# Mutations in a minibinder against bacterial DNA polymerase III

The starting design is an 81-residue helical minibinder that lays its third helix across a site on bacterial DNA polymerase III.

Target sequence (possibly a single domain): MEVNDIVLFDHQLLLNRSNNIDYKEGIIKSTISLMNFLKKNDLLIGIDPFNEDGSIKENIVIRKSNVTDEGFQLFVKPVNNWWNALDRGTPPEKVTILENGLKKILAAKK

Starting design: MSVEEVRRMIEEVERKVEEVLRRISSPEVRAEIERYFGEIMEEVRRALERIVRRGSKDSLEALSVYLNFLLRVLRDFLNNN

Structure prediction before any mutation:
């Protein structure tokens, strides 16, 4: 791992080379939701997680340099809170935790 | 985030790796996973040493994000295997 460009997210690592199809579909859905949220809110730098056909890239790695300061702050706490909510049954398409987290981050910026 | 909190996170990741390895019945798969996470944790420890030498708070926080991500990966493995 690069000392100055630390990994924040790695899609292939999260997939775990699992043979469990339901698990893999869940990971793909949650990754789509997260990447859409980051892209829609202009939090990504120098990376596009989607192929031309709109599908998610298989090899997504998000590093500290791939996110704005606000994107980094989202990874510090709101993303983990969102993942915990997914574990408790929140649908992967529901990104309310990320939305609220971003609002707080933007409000603190002033 | 303190260096000591990050060291505790490293230890937790290592404990989770050991728990994952105990659930793998194939000796060959177990060795591959052990080597893979061994390399990751070696890089994490080197990164922490550099961060401590340079006193970089931003890098320390980023390392904690990566360690939380690794804990998620390991928890997901334990829950699905």
């Amino acid at each position: 791992m690069e000392v100055n460009d630390i990994v924040l997210f790695d899609h292939q690592l999260l997939l775990n080379r699992s043979n469990n199809i339901d698990y893999k579909e869940g990971i793909i859905k949650s990754t789509i939701s997260l990447m859409n949220f980051l892209k829609k809110n202009d939090l990504l730098i120098g990376i596009d997680p989607f192929n031309e056909d709109g599908s998610i890239k298989e090899n997504i790695v998000i590093r500290k340099s791939n996110v704005t300061d606000e994107g980094f702050q989202l990874f510090v706490k709101p993303v983990n809170n969102w993942w915990n909510a997914l574990d408790r049954g929140t649908p992967p398409e529901k990104v309310t935790i990320l939305e609220n987290g971003l609002k707080k981050i933007l409000a603190a910026k002033k | 985030m303190s260096v000591e909190e990050v060291r505790r996170m490293i230890e937790e990741v290592e404990r989770k790796v050991e728990e994952v390895l105990r659930r793998i019945s194939s000796p060959e798969v177990r060795a591959e996973i052990e080597r893979y996470f061994g390399e990751i944790m070696e890089e994490v420890r080197r990164a922490l040493e550099r961060i401590v030498r340079r006193g970089s708070k931003d890098s320390l926080e980023a390392l904690s994000v990566y360690l939380n991500f690794l804990l998620r990966v390991l928890r997901d493995f334990l829950n699905n295997n």

Residues belong to the binder unless marked as the target's. Along helix 3, Ala62 rests on target Ile6, Lys64 and Phe72, while Val65 and Phe69 cover largely hydrophobic surface and Arg72 pairs with target Asp87. Helix 2 adds contacts with target Val3 and Leu13.

All structures here are predicted, and every verdict on binding is computed from them, not measured. Each step mutates the best design so far, the incumbent, and is compared with it.

## Asn68 to Ile

Isoleucine in place of Asn68, in helix 3, is expected to enhance affinity. The asparagine has no steady contact and the isoleucine only grazes target Asn80, but Arg72 gains a hydrogen bond to target Asn84, so the benefit may be indirect. This variant becomes the incumbent.

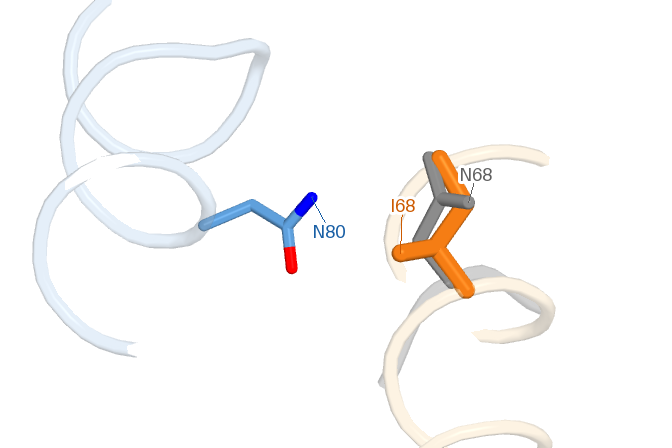
Position 68 changes from asparagine (gray, old) to isoleucine (orange, new) beside target Asn80 (blue). These views use one predicted model apiece and draw its polar contacts as dashes; the text follows the consensus of the predictions, so the two can differ.

## Val65 to Ile, Arg75 to Tyr

Isoleucine in place of Val65, with tyrosine in place of Arg75, is expected to reduce affinity sharply. Ile65 keeps valine's contacts with target Leu8, Phe75 and Val76 and adds target Phe72, but Tyr75 cannot preserve the incumbent's salt bridge to target Asp87. Lost charge pairing or crowding at 65 could be responsible.

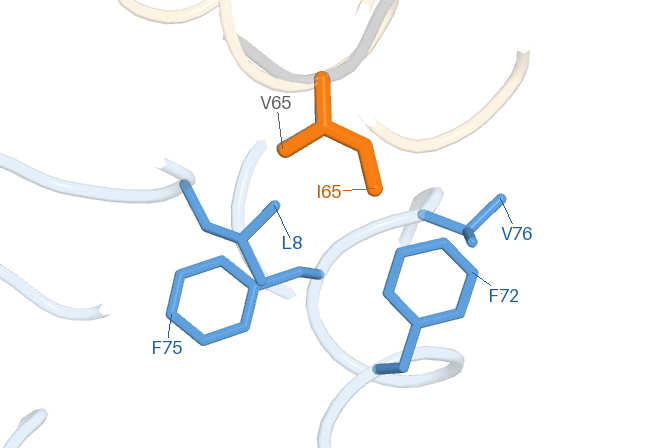
Isoleucine replaces Val65 among target Leu8, Phe72, Phe75 and Val76.

## Ser59 to Glu, Ile68 to Val, Arg75 to Glu

With glutamate in place of both Ser59 and Arg75, and valine in place of Ile68, affinity is expected to fall steeply. Positions 59 and 68 still only brush the target. Glu75 loses the salt bridge, and Asp76 now lies near target Asp87, suggesting an unfavorable buildup of negative charge.

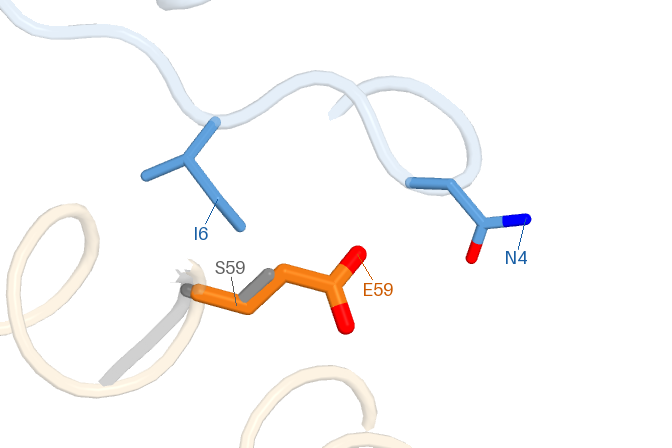
Glutamate replaces Ser59 near target Asn4 and Ile6.

## Arg72 to Glu

Glutamate in place of Arg72 is expected to reduce affinity greatly, and the variant cannot be placed reliably on the target. The arginine lies against target Leu14 and Trp83, hydrogen-bonds to target Asn84 and pairs with target Asp87. Reversing its charge probably turns that attraction into repulsion.

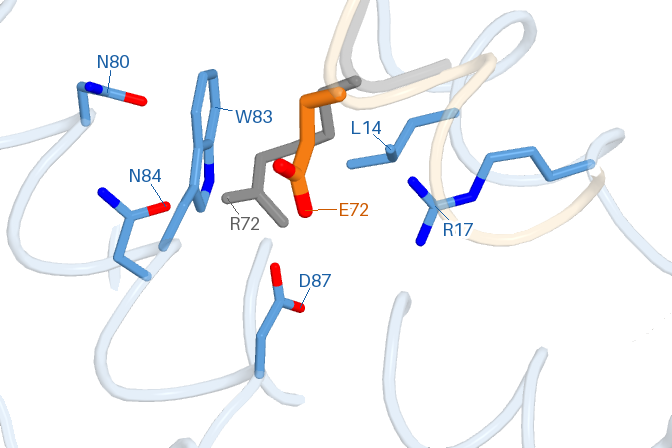
Glutamate replaces Arg72 near target Leu14, Trp83, Asn84 and Asp87.

## Arg72 to Trp

Tryptophan in place of Arg72 also brings a large expected reduction in affinity. The ring keeps the packing on target Leu14 and Trp83 and hydrogen-bonds to target Asp87, but the salt bridge and the bond to target Asn84 disappear. Bulk and a neutral donor apparently cannot substitute for arginine's charged tip.

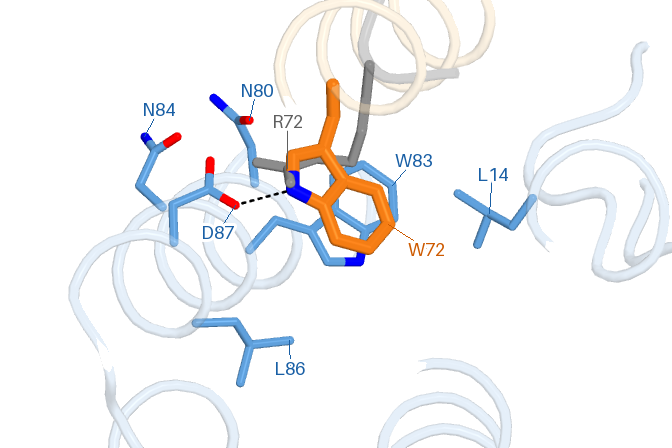
Tryptophan replaces Arg72 near target Leu14, Trp83, Asn84 and Asp87.

## Phe69 to Ile

Isoleucine in place of Phe69 is expected to reduce affinity severely. The phenyl ring spans target Phe9, Asp10, Leu13, Leu14 and Trp83, whereas isoleucine reaches only target Leu8 and Trp83. A short, branched side chain seems to leave this central pocket underfilled.

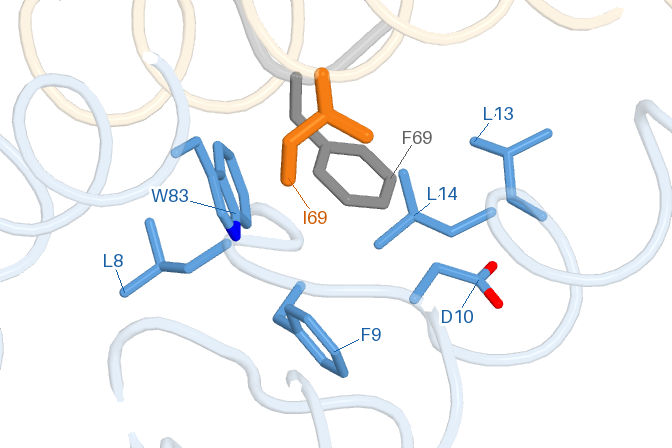
Isoleucine replaces Phe69 among target Leu8, Phe9, Leu13, Leu14 and Trp83.

## Glu61 to Leu, Phe77 to Gln

Leucine in place of Glu61 and glutamine in place of Phe77 are together expected to enhance affinity. Their partners are unchanged: target Phe72 and Val76 for position 61, target Asn16 for 77. Each side chain plausibly suits its surroundings better, one nonpolar and the other polar, though neither can be credited alone. Both join the incumbent.

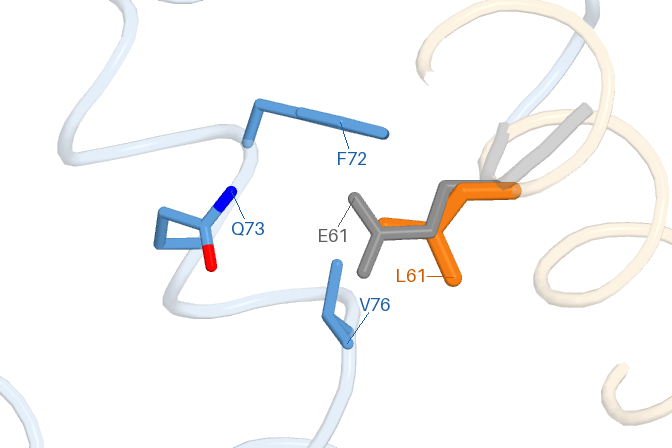
Leucine replaces Glu61 beside target Phe72, Gln73 and Val76.

## Phe69 to Trp, Val73 to Lys

Expected affinity drops sharply with tryptophan in place of Phe69 and lysine in place of Val73, and no dependable binding position emerges. Both original residues touch target Leu13 and Leu14. The larger ring may not fit, or lysine's charge may be unwelcome against these leucines.

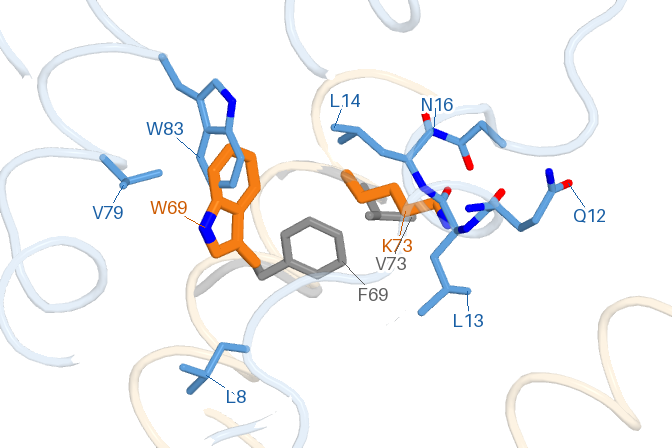
Trp69 and Lys73, overlaid on the incumbent's pose, appear near target Leu13, Leu14 and Trp83.

## Phe69 to Tyr

Tyrosine in place of Phe69 is expected to reduce affinity, though less than isoleucine does. It keeps the ring's contacts and adds a hydrogen bond to the backbone of target Asp10. However, Ile40, Arg72 and Val73 each lose a contact, suggesting that accommodating the hydroxyl shifts the surrounding interface.

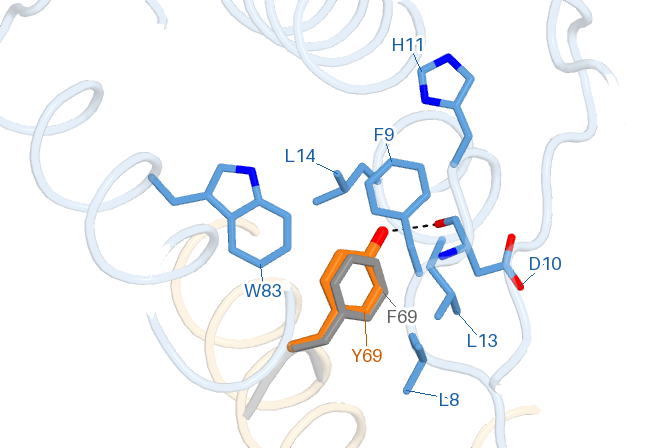
Tyrosine replaces Phe69 among target Phe9, Asp10, Leu13, Leu14 and Trp83.

## Ile68 to Val, Arg75 to Gln, Gln77 to Leu

Valine in place of Ile68, glutamine in place of Arg75 and leucine in place of Gln77 are expected to reduce affinity. Val68 grazes target Asn80 as before, Gln75 gives up the salt bridge, and Leu77 makes only glancing contact with target Asn16 and Arg17. The lost polar character is a plausible cause.

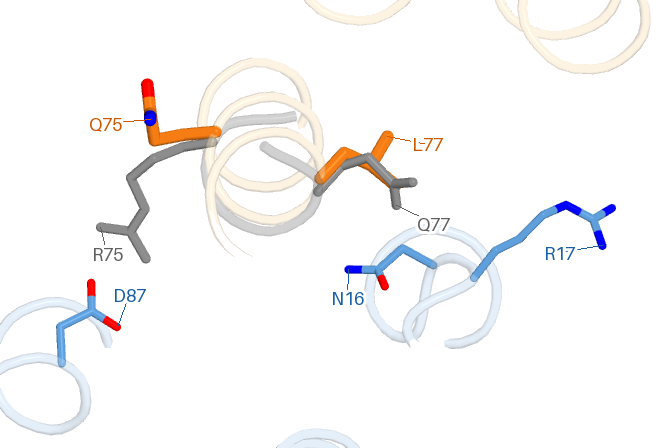
Leu77 and Gln75 replace glutamine and arginine near target Asn16, Arg17 and Asp87.

## Phe37 to Ile, Asp76 to Ser

A large reduction in affinity is expected from isoleucine in place of Phe37 and serine in place of Asp76. Ser76 still touches target Tyr23 but loses aspartate's hydrogen bond to it. In helix 2, position 37 and Ile40 both lose touch with target Leu13, so looser helix packing may also contribute.

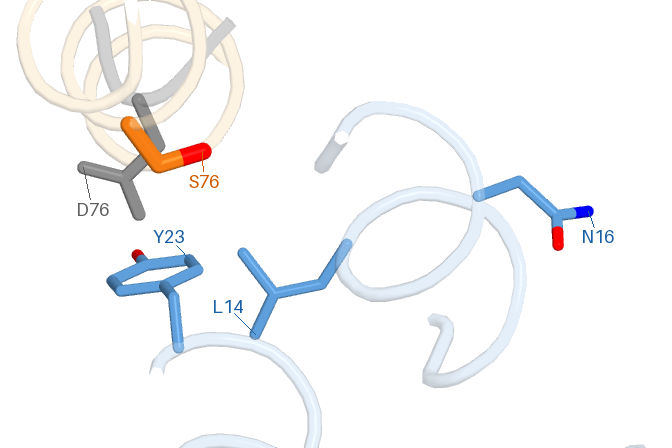
Serine replaces Asp76 near target Leu14, Asn16 and Tyr23.

## Val65 to Leu, Phe69 to Met

Leucine in place of Val65, with methionine in place of Phe69, is expected to reduce affinity heavily, leaving the binding geometry uncertain. Both replacements are hydrophobic, so the surface around target Phe75 and Trp83 appears to select for shape as well.

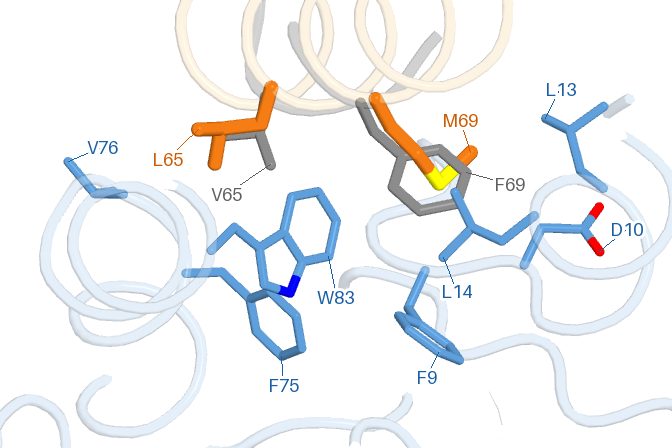
Met69 and Leu65 replace phenylalanine and valine near target Leu14, Phe75, Val76 and Trp83.

## Ile68 to Arg, Arg72 to Ala, Arg75 to Lys

With arginine in place of Ile68, alanine in place of Arg72 and lysine in place of Arg75, expected affinity is far lower. Arg68 settles against target Asn80, but Ala72 loses contact with the target and Lys75 only skims target Asn84 and Asp87. Both salt bridges vanish, suggesting that positive charge helps only when well placed.

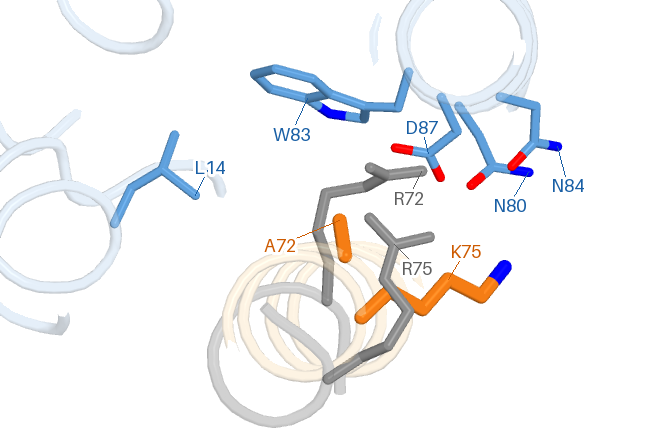
Ala72 and Lys75 replace arginines near target Trp83, Asn84 and Asp87.

## Ile51 to Tyr, Ser56 to Gln, Ser59 to Leu

Tyrosine in place of Ile51, glutamine in place of Ser56 and leucine in place of Ser59 are expected to reduce affinity. Around the loop before helix 3, Tyr51 loses a light contact with target Ile6, Gln56 brushes target Asn4, and Leu59 packs against both. Ala62 parts from target Lys64, but the contacts offer no clear explanation.

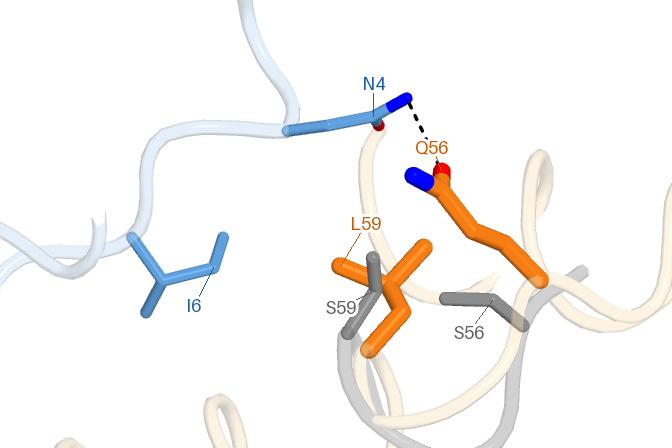
Leu59 and Gln56 replace serines near target Asn4 and Ile6.

## Arg50 to Val, Tyr66 to Val, Asn80 to Ser

Valine in place of both Arg50 and Tyr66, plus serine in place of the binder's Asn80, is expected to reduce affinity drastically, with no trustworthy model of the complex. The original residues rest on target Val3, Val7 and Tyr23, respectively. Shortening all three probably removes support along the interface.

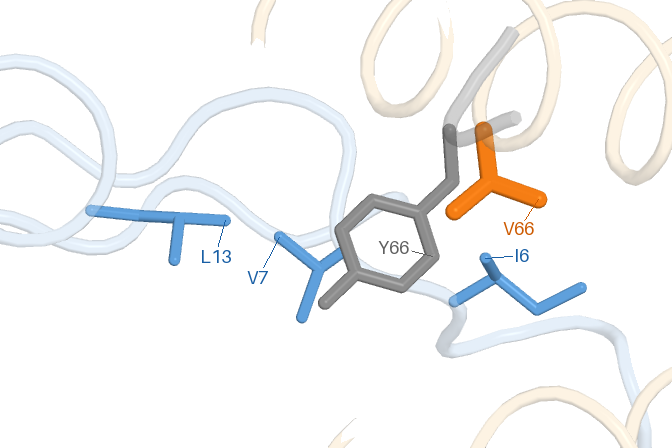
Valine replaces Tyr66 near target Ile6, Val7 and Leu13.

## Arg54 to His

Histidine in place of Arg54 is expected to leave affinity essentially unchanged. In the incumbent this loop arginine only grazes target Val3, so losing that contact apparently costs little. The incumbent keeps its arginine.

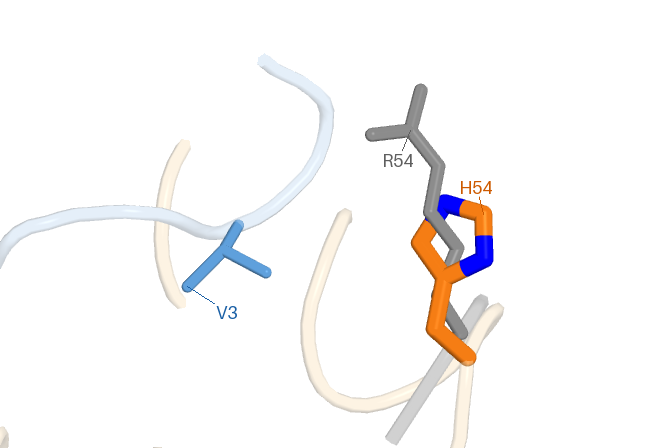
Histidine replaces Arg54 near target Val3.

## Glu32 to Gln, Tyr36 to Leu, Asn80 to Tyr

Glutamine in place of Glu32, leucine in place of Tyr36 and tyrosine in place of the binder's Asn80 are expected to enhance affinity. In helix 2, Gln32 gives up a salt bridge to target Arg17, while Leu36 stays on target Leu13. Near the C-terminus, Tyr80 retains contact with target Tyr23 and adds a backbone hydrogen bond to target Ser18.

Val73, Asp76 and Gln77 now engage target Arg17, which may outweigh the contacts lost with target Leu13, Leu14 and Asn16. No mutation's share is isolated, and all three are kept.

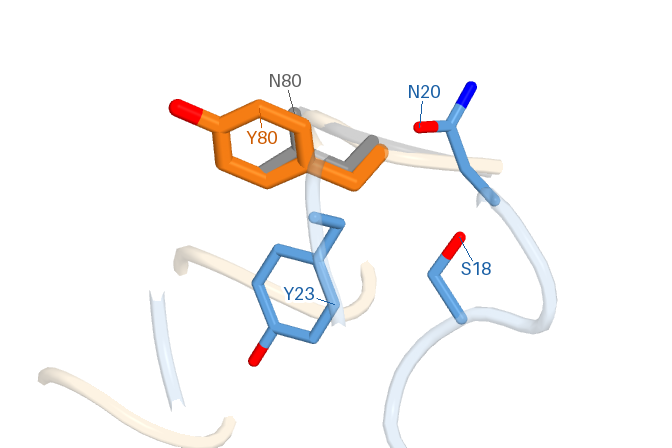
Tyrosine replaces the binder's Asn80 near target Ser18, Asn20 and Tyr23.

## The resulting design

This last incumbent is the best overall, with a confidently modelled interface and far higher expected affinity than the start. It carries Gln32, Leu36, Leu61, Ile68, Gln77 and Tyr80.

Final design: MSVEEVRRMIEEVERKVEEVLRRISSPEVRAQIERLFGEIMEEVRRALERIVRRGSKDSLLALSVYLIFLLRVLRDQLNYN

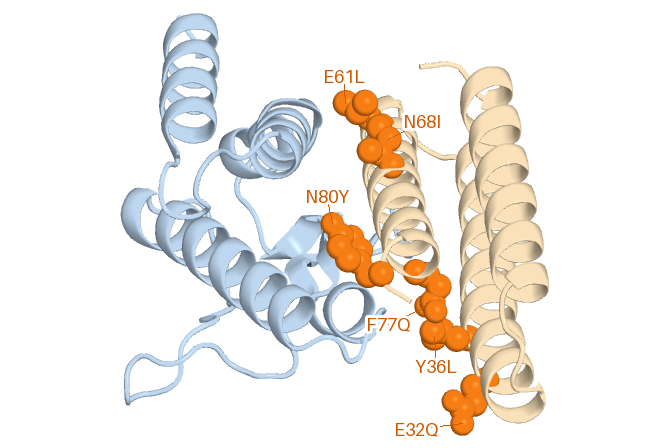
The final complex shows the target in pale blue, the binder in pale orange and the mutated side chains as orange spheres.

## What this target wants

The predictions favor an interface carried by helix 3, with phenylalanine at 69 against target Leu14 and Trp83, and arginine at 72 reaching target Asn84 and Asp87. Isoleucine is preferred to asparagine at 68, despite little direct contact.

Combined mutations give weaker support for leucine at 61 on target Phe72 and Val76, valines at 65 and 73, and a second arginine at 75 for target Asp87. They also favor Asp76, Gln77 and Tyr80 around the target's Arg17, Ser18 and Tyr23.

The changes to avoid, by these predictions, are reshaping the ring at 69, removing or reversing the charges facing target Asp87, and shortening several supporting side chains at once. An added contact or hydrogen bond does not by itself raise expected affinity.